# Changing the side chains of a minibinder against a DUF1540 protein

The target, a DUF1540 domain-containing protein from Bacillota: MSIKCGAHNCVHNDNNGNCYAGVVNVRGTHALTTDETLCKSFADQDLKADAEFATEFNAAPKKAGVNNIKCSACHCKHNDHQKCYAEDVQINHVTASCETFEQH

The starting design, a 91-residue minibinder: LIELMEQALANQKPAIEGVAGEHGHYQLKKLRAFQQIARRMMRRLRREAATGRFAPGNSPASVADQLRRADVFLVEVERLMRHVERELAAQ

The target site includes a helical stretch, carrying acidic D50, nonpolar A51, F53, A54 and F57, and polar N58. Beside it, loops present H12, N13, D14, N15, Y20 and P61. The binder meets this surface with its first two helices and their adjoining loops.

Each round is compared with the current lead, the best design so far. All structures and binding effects are computed, not measured, and may be mistaken.

## Round 1: Q to N at position 12

Binder Q12, in helix 1, rests against target F57 and N58 and hydrogen-bonds to the N58 backbone. Shortening it gives a worse predicted binder. The variant cannot be placed reliably, so contacts do not explain the loss.

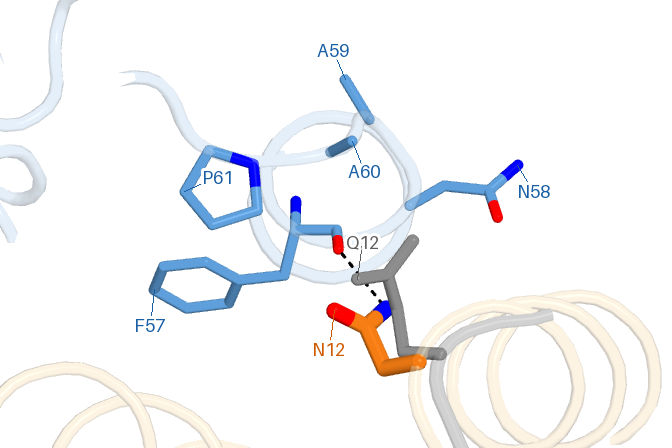
Q to N at position 12 near target F57 and N58, with the old side chain gray, the new one orange and target residues blue. These views use one predicted model apiece and draw its polar contacts as dashes; a bond that most other predictions lack is treated as absent in the text.

## Round 2: F to L at position 34

Binder F34, in helix 2, lies against target F53, A54 and F57. The predicted outcome of leucine for engagement of the target is essentially no change, and F34 stays. L34 loses A54 but keeps both phenylalanines, suggesting that a nonpolar side chain can serve here without a ring.

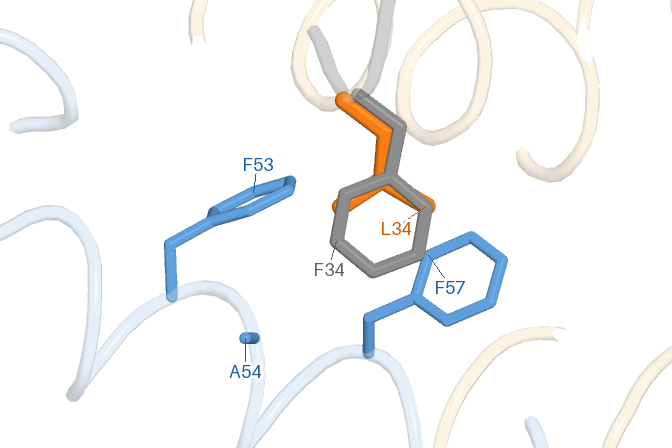
F to L at position 34, with target F53, A54 and F57.

## Round 3: A to T at position 8, E to V at position 22, I to N at position 37

Binder A8 touches target N58, the backbone of loop residue E22 hydrogen-bonds to target Y20, and I37 meets target D50 and F53. Were the binder to take on all three changes, the expected result would be a loss of binding. The new contacts are uncertain. Polar asparagine may suit the F53 ring poorly, but its effect is not isolated.

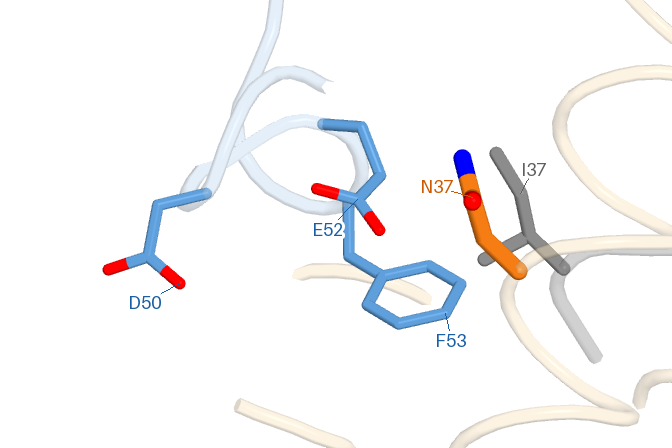
I to N at position 37, with target D50 and F53.

## Round 4: L to F at position 4

Binder L4, in helix 1, sits against target A51. Set against the current lead, the phenylalanine variant is predicted to bind more weakly. No dependable arrangement emerges, though a rigid ring may be too bulky for this spot.

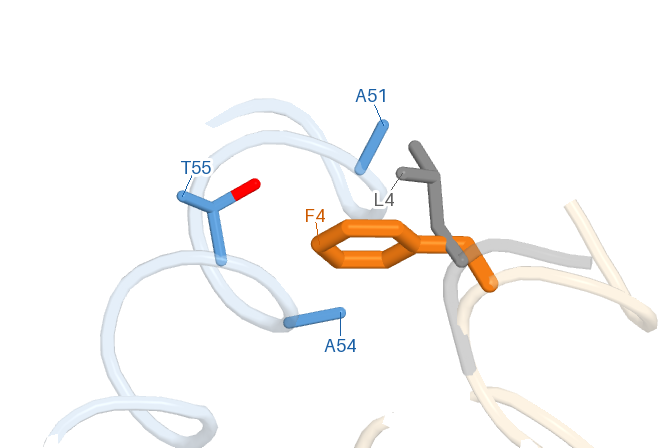
L to F at position 4, with target A51, A54 and T55.

## Round 5: L to R at position 1

Binder L1, at the tip of the chain, contacts target D50 and A51. Arginine here makes a worse predicted binder. Its placement is unresolved, but a positive charge near D50 apparently does not compensate for losing leucine's packing.

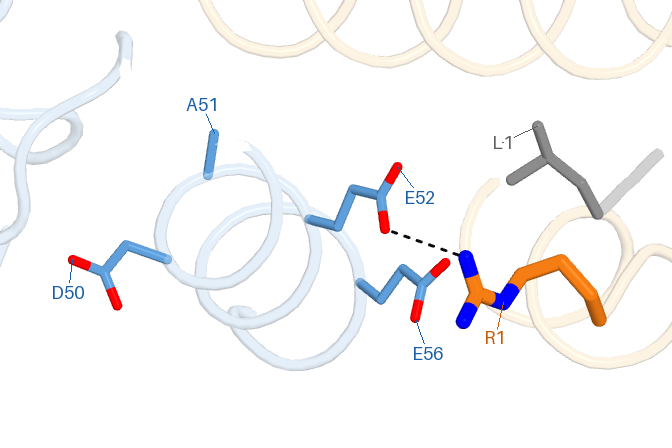
L to R at position 1, with target D50, A51 and E52.

## Round 6: A to W at position 33, R to H at position 40

In helix 2, binder A33 touches target F53, and R40 forms a salt bridge with target D50. The modelled outcome of this pair for target engagement is a loss. With no trustworthy structure, either change could be responsible: tryptophan may crowd the interface, while the shorter, mostly neutral histidine is unlikely to keep the salt bridge.

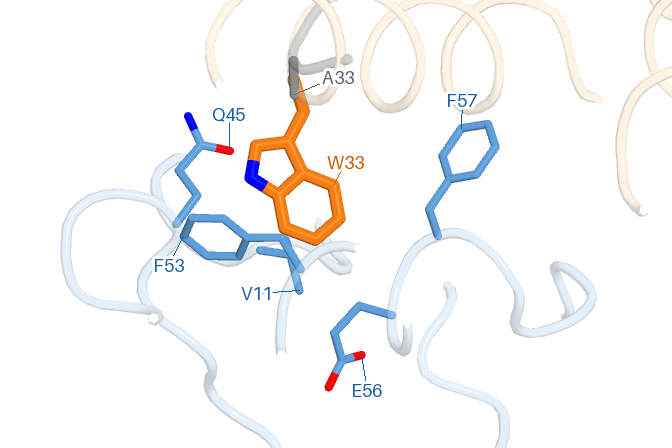
A to W at position 33, with target Q45, F53 and F57.

## Round 7: Y to E at position 26, I to K at position 37

Binder Y26, in helix 2, nestles among target H12, D14, Y20 and P61, while I37 meets target D50 and F53. Were the binder to take on both charges, the predicted result would be a large loss of binding. The variant's geometry is unclear. Glutamate plausibly sacrifices ring packing and repels D14, although lysine may also contribute.

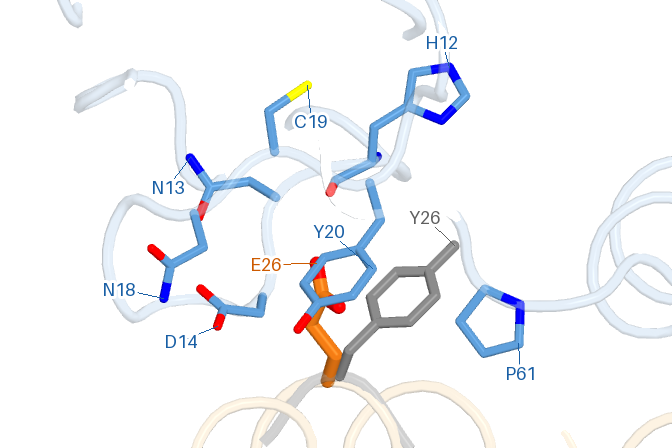
Y to E at position 26, overlaid on the current lead's pose, with target H12, D14, Y20 and P61.

## Round 8: E to M at position 22, K to N at position 29

Binder E22 bonds to target Y20 through its backbone. Binder K29, in helix 2, lies along target N13 to N15, hydrogen-bonding to N15 and the backbones of H8, C10 and N13. Compared with the current lead, the variant is expected to bind more weakly. Its contacts cannot be assigned, but asparagine probably lacks lysine's reach into this loop. Methionine's share is unknown.

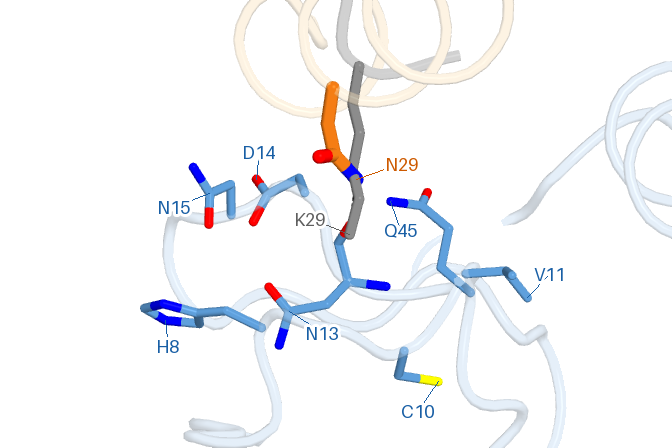
K to N at position 29, with target H8, C10, N13 and N15.

## Round 9: Q to E at position 7, K to I at position 30, I to M at position 37

Binder Q7 grazes target N58, K30 lies across target F53 and F57, and I37 contacts target D50 and F53. Together the changes make a worse predicted binder. No reliable complex is available to show which is responsible.

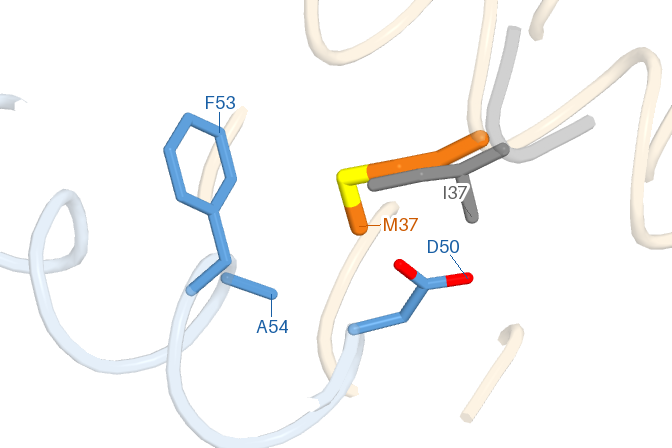
I to M at position 37, with target D50, F53 and A54.

## Round 10: A to M at position 8, Y to I at position 26

Binder A8 sits against target N58, and Y26 against target H12, D14, Y20 and P61. The computed outcome for engagement is a loss, so the starting design remains the current lead. The new fit is uncertain: methionine may crowd helix 1, or branched isoleucine may cover the target loops less well than a ring.

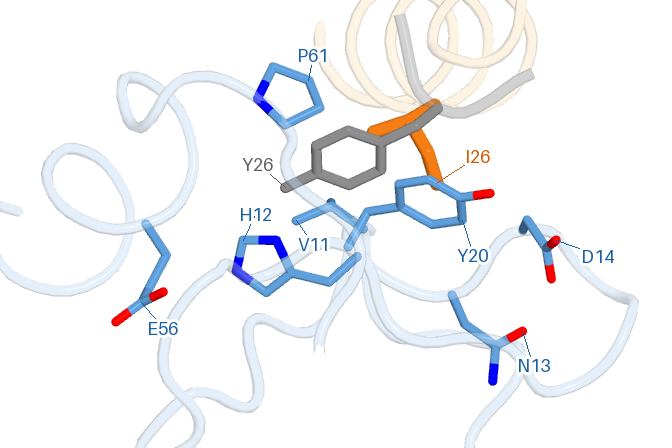
Y to I at position 26, with target H12, D14, Y20 and P61.

## Round 11: A to R at position 33

Binder A33 offers just a methyl group to target F53. Were the binder to take on arginine, the predicted result would be a large improvement in binding. This variant becomes the current lead.

R33 keeps the F53 contact and hydrogen-bonds to the backbones of target Q45 and K48. Its long stem probably covers the ring while its charged tip reaches carbonyl oxygens inaccessible to alanine. Elsewhere, binder H25 gains target N16, while binder K29 loses its bond to target H8 and binder I37 leaves F53.

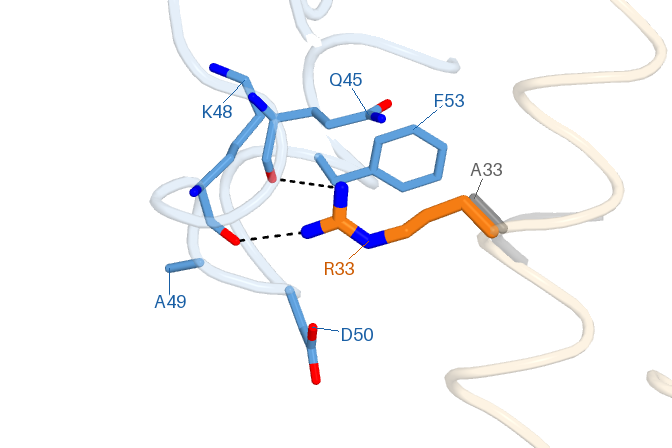
A to R at position 33, with target Q45, K48 and F53.

## Round 12: I to A at position 37, R to V at position 40

Binder I37 rests on target D50, and R40 pairs with that residue's charge. Beside the current lead, the variant is predicted to bind far more weakly. A37 only brushes D50, and V40 makes no lasting contact. Binder R33 picks up a salt bridge to D50, but this apparently cannot replace the lost packing and charge pairing.

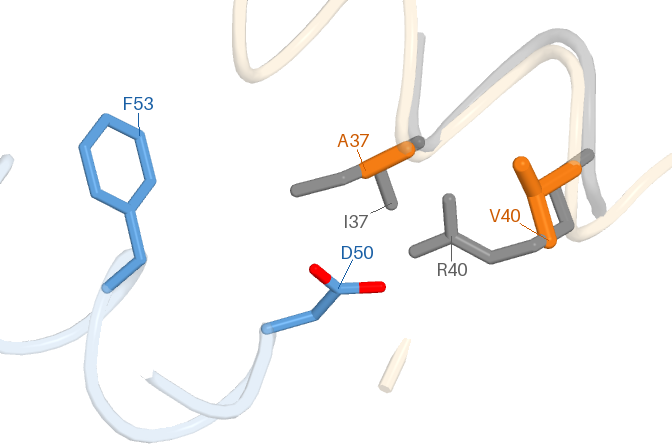
I to A at position 37 and R to V at position 40, with target D50 and F53.

## Round 13: Q to N at position 12, V to F at position 19, Q to M at position 36

Binder Q12 contacts target F57 and N58, whereas V19 in helix 1 and Q36 in helix 2 have no stable target partner. The trio gives a better predicted binder and is carried forward.

N12 hydrogen-bonds to the backbones of target F57 and A59, and binder I16 and Q27 also gain contacts with A59. F19 and M36 still make no consistent contact. Asparagine alone fares worse in round 1, so its effect may depend on R33 or the accompanying changes, or those changes may supply the gain indirectly.

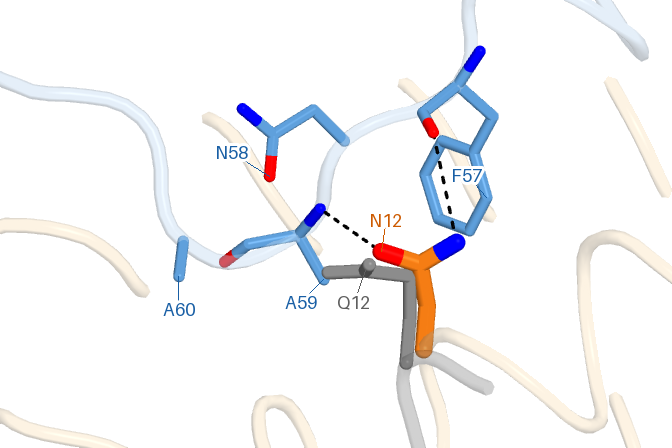
Q to N at position 12, with target F57, N58 and A59.

## Round 14: M to I at position 5, K to A at position 30

Binder M5 skims target A54, while K30 lies on target F53 and F57 and bonds to the target's V11 backbone. The predicted outcome for engagement is an improvement, and both changes join the current lead.

I5 remains peripheral, and A30 touches only F57. Binder Q7 and A8 gain target N58, and A8 trades F57 for A54, although N12 loses A59. A smaller residue at position 30 may let the helices settle differently, but neither change is tested alone.

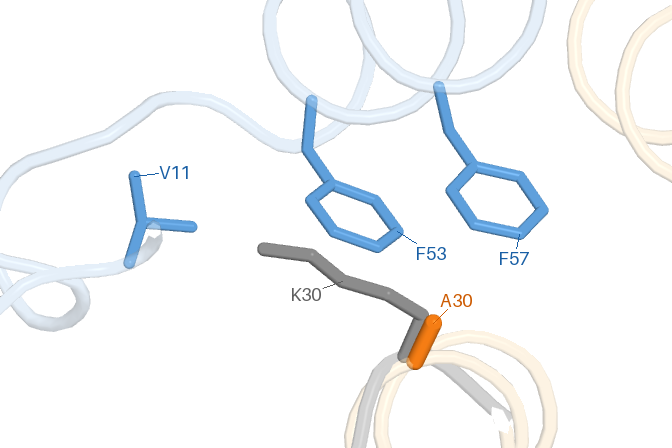
K to A at position 30, with target V11, F53 and F57.

## Round 15: H to K at position 25, R to V at position 33

Binder H25 touches target D14 and N16. Binder R33 contacts target F53, bonds to the Q45 and K48 backbones and now pairs with D50. Were the binder to adopt both changes, the expected result would be a loss of binding. K25 keeps histidine's partners, but V33 retains only F53, making the loss of arginine's polar contacts the likelier cause.

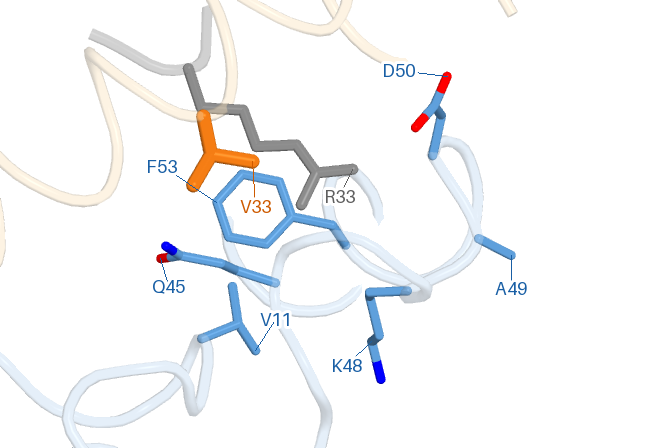
R to V at position 33, with target Q45, K48, D50 and F53.

## Round 16: I to M at position 37, R to E at position 46, A to L at position 70

Binder I37 touches target D50, while R46 in helix 2 and A70 in helix 3 lack persistent target contacts. Relative to the current lead, the variant is predicted to bind more weakly. M37 still meets D50, and neither E46 nor L70 gains a partner. Helix 1 exchanges contacts with target N58 for ones with A59, which does not clearly explain the loss.

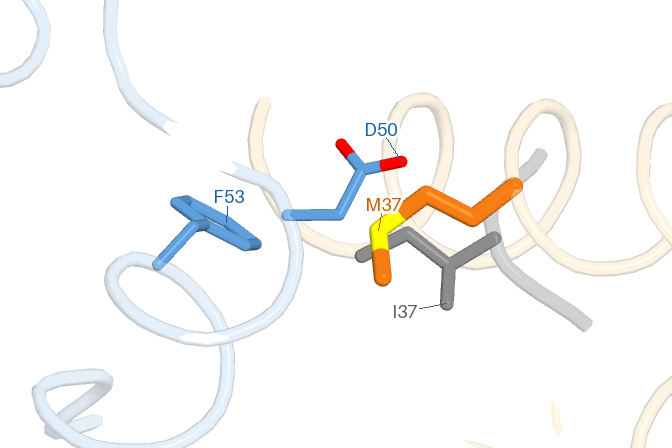
I to M at position 37, with target D50 and F53.

## The final design and what the target wants

The best design comes from round 14: LIELIEQALANNKPAIEGFAGEHGHYQLKALRRFQMIARRMMRRLRREAATGRFAPGNSPASVADQLRRADVFLVEVERLMRHVERELAAQ

It carries I5, N12, F19, A30, R33 and M36, and is predicted to bind far better than the start, with a confidently modelled interface.

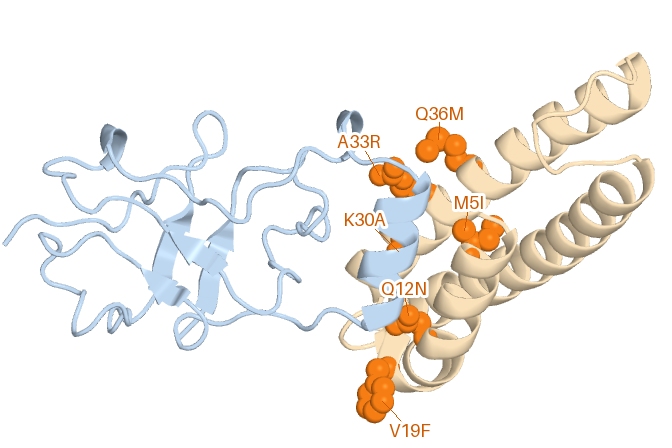
The final complex, with the target pale blue, the binder pale orange and side chains that differ from the start as orange spheres.

The predictions most clearly favor arginine at binder position 33, where one side chain covers target F53, bonds to the Q45 and K48 backbones and pairs with D50. Nearby, position 34 accepts either phenylalanine or leucine against the target's aromatic patch. Near target A51, leucine is preferred to arginine at position 1 and to phenylalanine at position 4.

Combined changes give less certain guidance. They favor keeping the binder's aromatic Y26 and long, positive K29 against the target loops, and I37 and R40 around target D50. Small side chains at positions 8 and 30 fit against the target helix, while asparagine at position 12 succeeds only in combination. The predictions argue against stripping the ring from position 26, shortening the basic side chains at 29, 33 and 40, or replacing I37.